# A nanobody on the helix and strand face of a DUF2188 protein

The surface covered by this nanobody ran from one face of a helix, across a neighboring strand, and into a proline-rich loop near the C-terminus. It belongs to a DUF2188 domain-containing protein from Bacteria candidate phyla. All structures and binding effects described here come from prediction, and none was measured.

Target sequence: MSNYHVMKRSDGGWEDKREHADRAARVYENQKEAITGAEQHAHNSGGGEVKIHRSDNNQIREAYTIPPAKDPFPPKG

Starting nanobody: QVQLQESGGGLVQAGGSLRLSCAASGSIDSGYIMTWYRQAPGKQREWVATMFRFGGTQYASSVEGRFTLSRDNAKNTVYLQMNSLKPEDTAVYYCNLYDHYRGYWGQGTQVTVSS

Computed backbone of the complex, before any changes:
Amino acid sequence: MSNYHVMKRSDGGWEDKREHADRAARVYENQKEAITGAEQHAHNSGGGEVKIHRSDNNQIREAYTIPPAKDPFPPKG
Amino acid sequence: QVQLQESGGGLVQAGGSLRLSCAASGSIDSGYIMTWYRQAPGKQREWVATMFRFGGTQYASSVEGRFTLSRDNAKNTVYLQMNSLKPEDTAVYYCNLYDHYRGYWGQGTQVTVSS
């Protein structure tokens, strides 16, 4: 289970980065691609959250749960 | 608040096709994630395919190239087109919906593929 951040880079590109990692997981040309990449990474890592940062500052503007690419817990209601 | 209803299951011969539907009713925000899982008798439930909030898709290797997701946002419905079905695809198929941090499950629909 891993959370991924989507952030704009100083060079004008975009990245997704596993929470607490030293390096970006991948670099992209635009935010849409970075979001999709983060979703796939979180999904493949057993689920987690994707946290999207604003492009004009580093504040998180949105976060949401990504289910795992494995069997989750049974339904709860 | 949110209810999910799977439909489209049934009996089909190997090589055939079925289209499953997962329809959400109730109050949900736009941009939900919908995932299909399946469980065969005596086995653990396994992931099949996911449609992410903004339309990206990902498939388990066992179904990639045969199964295709699509979405009708006006109806809050995701479809799983299953082609070239094999006996090993036999299972109860469950849809799961995440609306940000709230997860919901349907009751499942049976798919049976005869040889």

Residues are numbered sequentially along each chain, without an antibody numbering scheme. Every change was made in the binder, and each round was built on and compared with the best design so far.

## CDR2 on the helix, CDR3 on the strand

Round 1, F52L+Y98F, ranked lower than the starting design. Binder F52, in CDR2, had rested against E39, Q40 and H43 of the target helix, while Y98, in CDR3, lay over target T65 and P67. The variant could not be placed reliably, so the loss of a ring at one site could not be separated from the loss of a hydroxyl at the other.

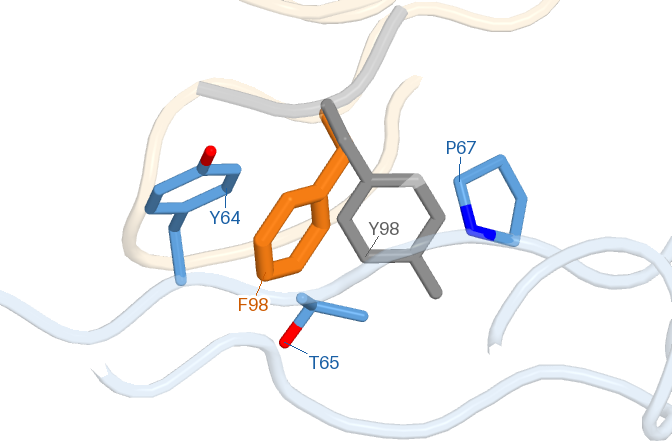
Y98F, laid onto the earlier pose near target Y64, T65 and P67, with the old side chain gray, the new one orange and target residues blue. Only one of the repeated predictions is pictured each time, with dashes for its possible hydrogen bonds; the text goes by what most predictions agree on, which may be fewer bonds.

In round 2, F52I+H100I was computed to be strongly unfavorable. Besides the ring at 52, it removed a CDR3 histidine that had leaned on target Y64 and hydrogen bonded to T65 through its backbone. Two β-branched side chains may have fitted these sites poorly, but no dependable pose emerged to show it.

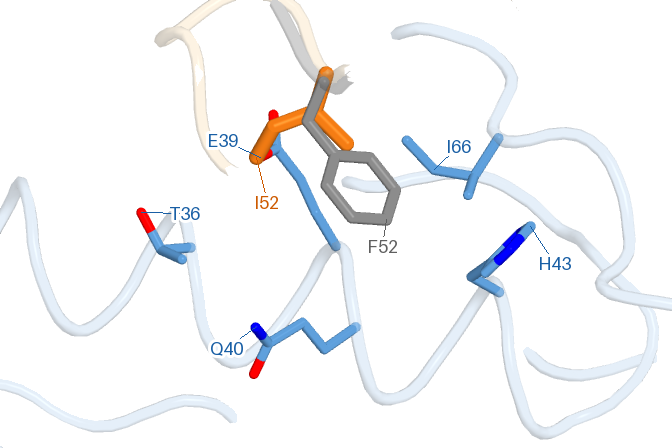
F52I, laid onto the earlier pose beside target T36, E39, Q40, H43 and I66.

F52N+F54Q, in round 3, also ranked far lower. Binder F54 had covered target I35, so both CDR2 phenylalanines on the helix became polar amides. The binding mode was again uncertain, plausibly because amides offer little nonpolar surface and are costly to bury without partners.

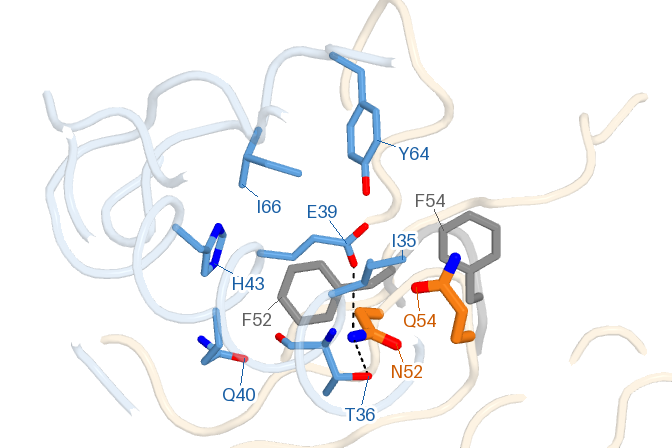
F52N+F54Q with target I35, T36, E39, Q40, H43, Y64 and I66.

## CDR1 and the edges of the site

Round 4 introduced G31L+Y101T, which ranked higher and became the best design so far. Position 31, in CDR1, had no persistent contact before or after, and position 101, in CDR3, went from grazing target T65 to grazing A63 through T65. The clearer difference lay next door: binder Y32 now hydrogen bonded to target E62 and took over from I33 against Y64. The benefit was probably indirect, through loop shape, and neither change could be credited alone.

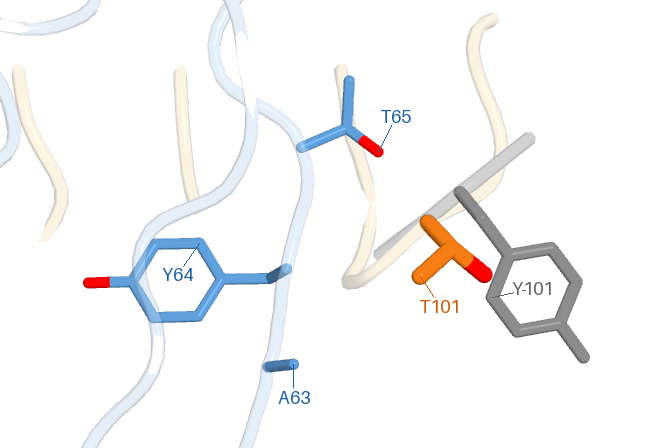
Y101T beside target A63, Y64 and T65.

The round 5 pair, F54L+Q58L, was computed to be unfavorable. F54 by now reached both K32 and I35 of the target, whereas leucine kept only K32. At CDR2 position 58, a hydrogen bond to target N44 gave way to contact with Q40. Binder Y32 also lost its hold on E62 and Y64, with I33 returning to Y64, so the cost may have been spread over several sites.

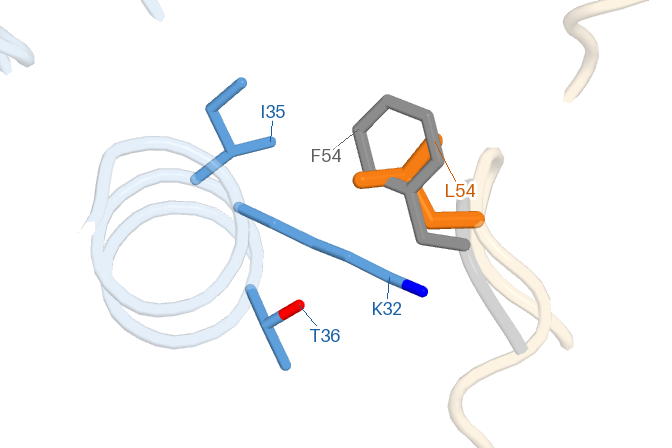
F54L near target K32, I35 and T36.

With T50R+F54L, round 6 ranked far lower. Binder T50, in CDR2, had touched and hydrogen bonded to target H43. Arginine is much longer, and it arrived just as the side chain at 54 shrank. The complex was too uncertain to show which change was responsible.

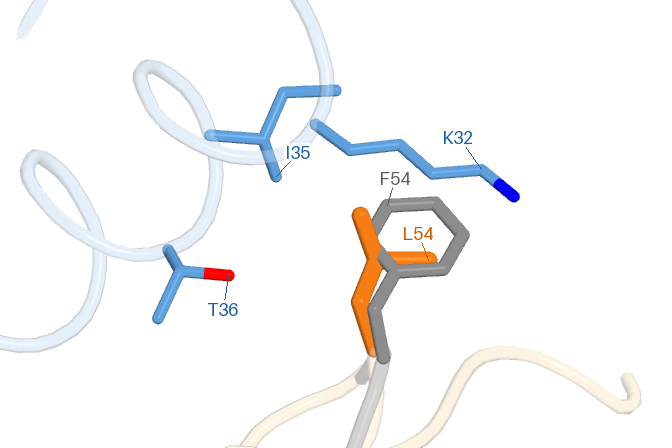
F54L, laid onto the earlier pose near target K32, I35 and T36.

## Side chains across the helix and strand

Round 7 combined F54L+Y98S and was computed to be very unfavorable. This time leucine retained both target K32 and I35, but serine only brushed T65 and P67, and binder H100 lost its main-chain hydrogen bond with T65. Trimming aromatic rings over the helix and strand together may have loosened the fit.

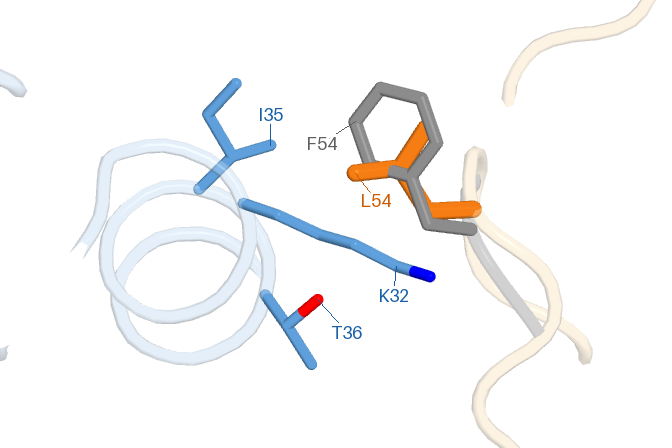
F54L with target K32, I35 and T36.

F52L+R53G ranked much lower in round 8. Binder R53, in CDR2, had tied the two surfaces together: its backbone hydrogen bonded to target E39, while its side chain formed a salt bridge with E62 and lay against Y64. Glycine can supply neither side-chain contact and makes a loop more flexible. With the ring at 52 also gone, no convincing pose was found.

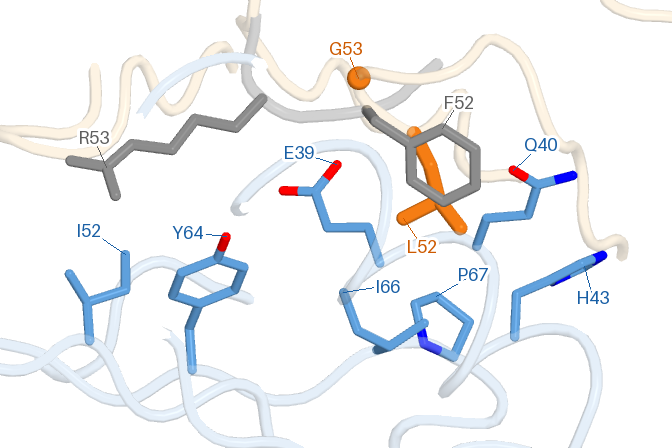
F52L+R53G with target E39, Q40, H43, I52, Y64, I66 and P67.

Round 9, Y98F+H100D, came out lower in the ranking. Phenylalanine kept target T65 and P67 and added F73. Aspartate made only glancing contact with the strand, where histidine had touched Y64 and hydrogen bonded to the backbones of A63 and T65. Position 100 therefore looked the likelier culprit, perhaps because a short acidic side chain was ill suited to an aromatic surface near target E62.

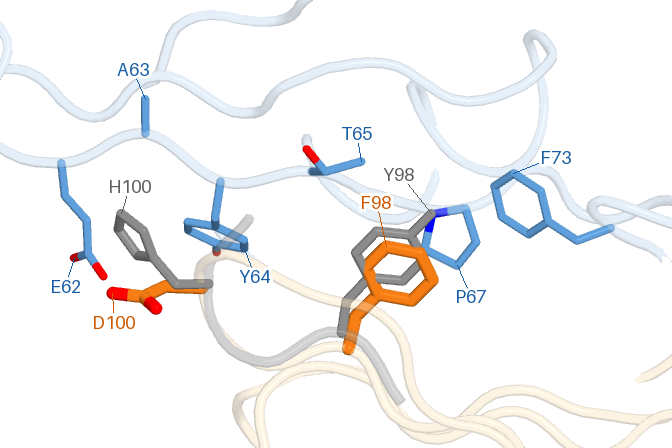
Y98F+H100D with target E62, A63, Y64, T65, P67 and F73.

In round 10, Y32F+R53P was computed to be unfavorable. Without its hydroxyl, binder residue 32 no longer engaged target E62 or Y64. Proline at 53 still touched Y64 but lost the salt bridge to E62 and the backbone bond to E39. The nanobody shifted, bringing F52 against target I66 and moving F54 from K32 toward Y64. Removing both polar partners of E62 had apparently unsettled the pose.

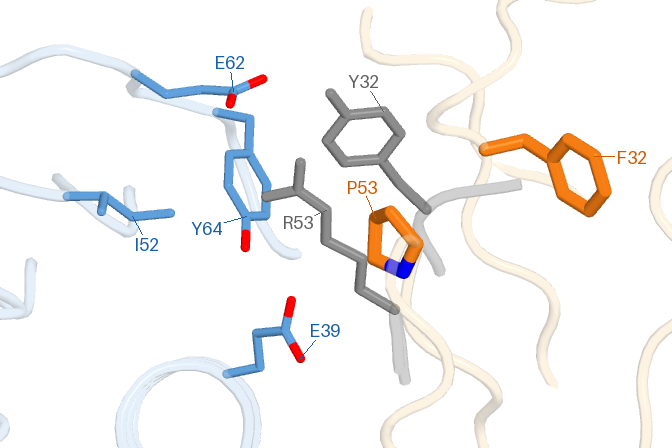
Y32F+R53P with target E39, I52, E62 and Y64.

The changes of round 11, F52V+F54L, ranked far lower, and the model could not settle on a binding mode. Both replacements were hydrophobic, yet smaller than the rings that had covered the target helix from K32 to H43. Hydrophobicity alone seemed insufficient, suggesting that size and a flat face mattered too.

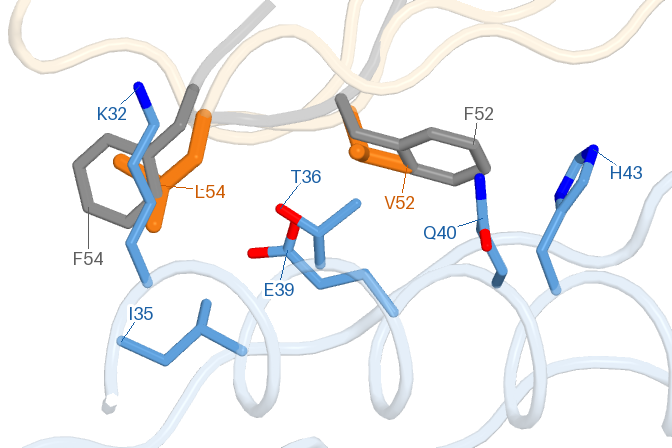
F52V+F54L with target K32, I35, T36, E39, Q40 and H43.

## Around target H43 and the strand edge

Round 12 brought together T50R+Q58L, which was computed to be favorable and was carried forward. Arginine preserved threonine's interactions with target H43 and reached further, touching A69 and hydrogen bonding to the backbone of P67. Leucine at 58 gave up N44 to rest against Q40 and H43. Binder T57 gained a backbone bond to Q40, and framework Y37 switched from the backbone of target P68 to that of A69, although W47 and H100 lost hydrogen bonds to H43 and T65, respectively.

Arginine suits a proline-rich loop, which offers carbonyl acceptors but few donors. Both changes had earlier ranked lower alongside F54L, which cast suspicion on that leucine, though the two might also have needed each other.

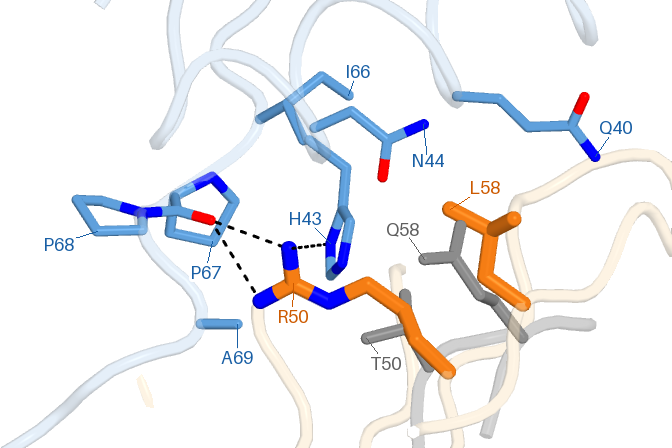
T50R+Q58L with target Q40, H43, N44, I66, P67, P68 and A69.

Y98S+H100M, in round 13, ranked about level, and the round 12 design was kept. Serine merely skimmed target T65 and P67, and methionine had a lighter contact with Y64 than histidine. Elsewhere, binder I33 regained Y64 and framework R45 formed a main-chain bond with target D71, while R50 lost A69 and T57 lost Q40. Those gains may have offset the losses. Given round 7, the need for a ring at 98 seemed to depend on the rest of the interface.

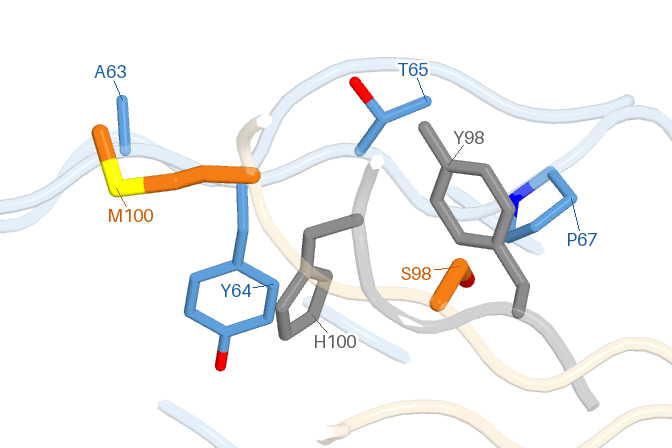
Y98S+H100M beside target A63, Y64, T65 and P67.

In round 14, L58T+H100R ranked higher and became the best design so far. Threonine kept target H43 but released Q40. Arginine lay against Y64, as histidine had, and restored the main-chain hydrogen bond with T65. A long cationic side chain suits a tyrosine ring and may have helped hold CDR3 along the strand. Binder R53 also regained its backbone bond to target E39, and R50 traded A69 for closer contact with P67. The share due to each change remained unresolved.

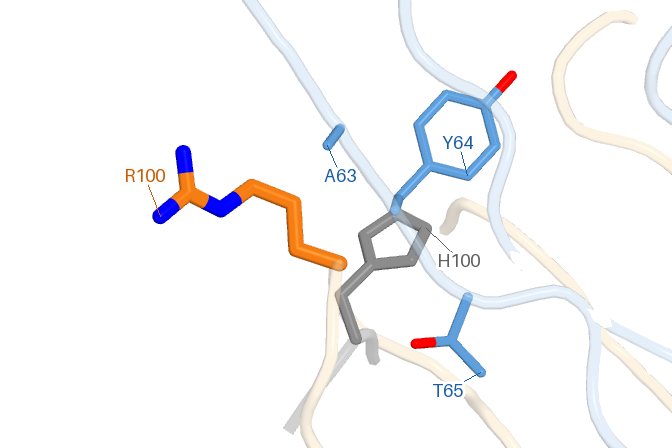
H100R beside target A63, Y64 and T65.

## The E62 and Y64 patch and its neighbors

Round 15 tried R53Q+T57L, and the pair was computed to be unfavorable. Neutral glutamine lost the salt bridge to target E62 and only grazed E39 and Y64. CDR2 position 57 had scarcely reached Q40, and as leucine it made no lasting contact. Since 57 had so little to lose, the missing arginine was the more probable cause, in keeping with the glycine and proline variants.

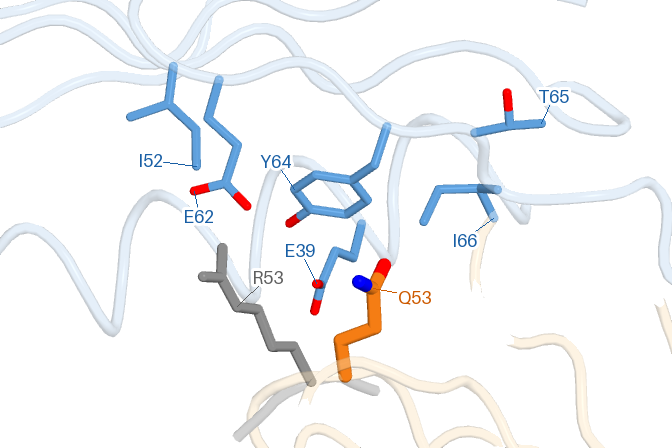
R53Q with target E39, I52, E62, Y64, T65 and I66.

For round 16, I33Y+R100H, the ranking fell sharply. Tyrosine at CDR1 position 33 kept target I66 and P67, added Y64, and hydrogen bonded to the backbones of T65 and I66. Histidine at 100, however, sat only loosely along the strand and lacked the main-chain bond to T65. Binder Y32 lost its contact with Y64, and R53 exchanged its bond to E39 for one to Y64. Histidine had served in earlier designs, so the bulky tyrosine may have displaced its neighbors, but the effects could not be separated.

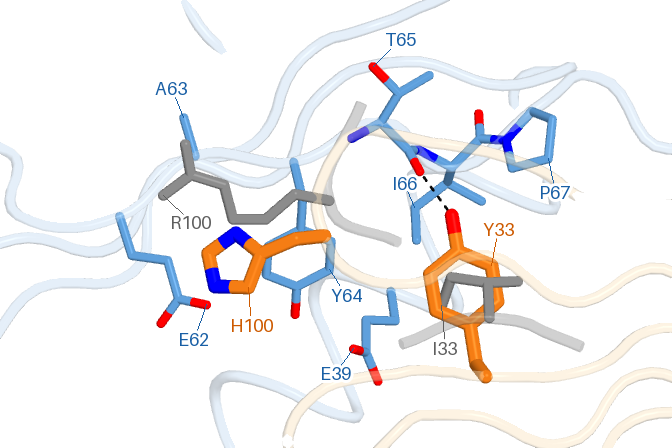
I33Y+R100H with target E39, E62, A63, Y64, T65, I66 and P67.

T58S+Y98L was computed to be unfavorable in round 17. Serine stayed against target H43 and added a hydrogen bond to it, while leucine kept P67 but lost T65. Binder R100 let go of both Y64 and T65, and I33 gave up P67 while gaining Y64. In this design, Y98 may have been supporting CDR3 against the strand.

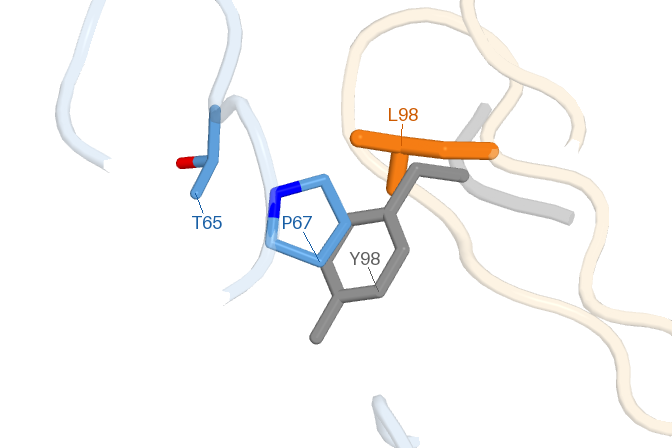
Y98L near target T65 and P67.

## What the target wants from a binder

The best design overall came from round 14. It carried G31L+T50R+Q58T+H100R+Y101T and ranked far higher than the start, with a confidently predicted interface.

Final nanobody: QVQLQESGGGLVQAGGSLRLSCAASGSIDSLYIMTWYRQAPGKQREWVARMFRFGGTTYASSVEGRFTLSRDNAKNTVYLQMNSLKPEDTAVYYCNLYDRTRGYWGQGTQVTVSS

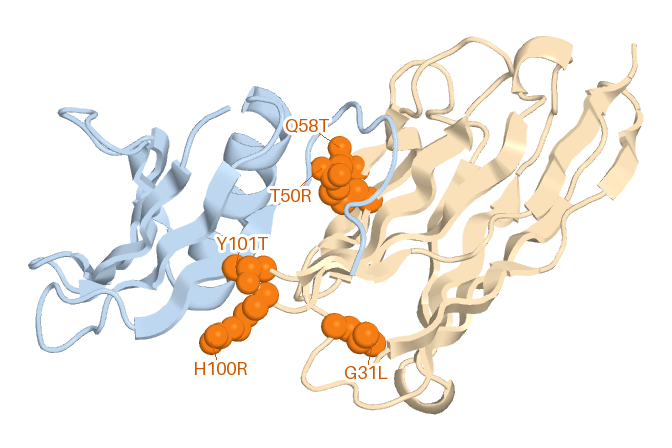
The whole final complex, with the target pale blue, the binder pale orange and side chains that differ from the start as orange spheres.

On the target helix, the predictions favor aromatic rings at binder 52 and 54, covering E39, Q40 and H43 and the K32 and I35 patch, respectively. Every variant replacing either phenylalanine ranked lower, although each carried two changes. Around target E62 and Y64, they favor binder Y32 and R53, which combine a polar partner for the carboxylate with a surface for the ring.

Along the strand, the preferred arrangement has binder R100 against target Y64 with its backbone paired to T65, Y98 over T65 and P67, and a compact I33 beside I66 and P67. Position 98 tolerated serine in one setting. Binder R50 links target H43 to the backbone of P67 and P68, with threonine at 58 also touching H43. Framework Y37, Q39, R45, W47 and W105, never varied, cradle the target loop from P68 to P74. Binder L31 and T101 probably act indirectly, if both contribute at all.

The predictions argue against shrinking the CDR2 rings, removing the charge at 53, or placing an acid at 100. They also caution against extra bulk at 33, where new contacts came with the loss of established ones nearby.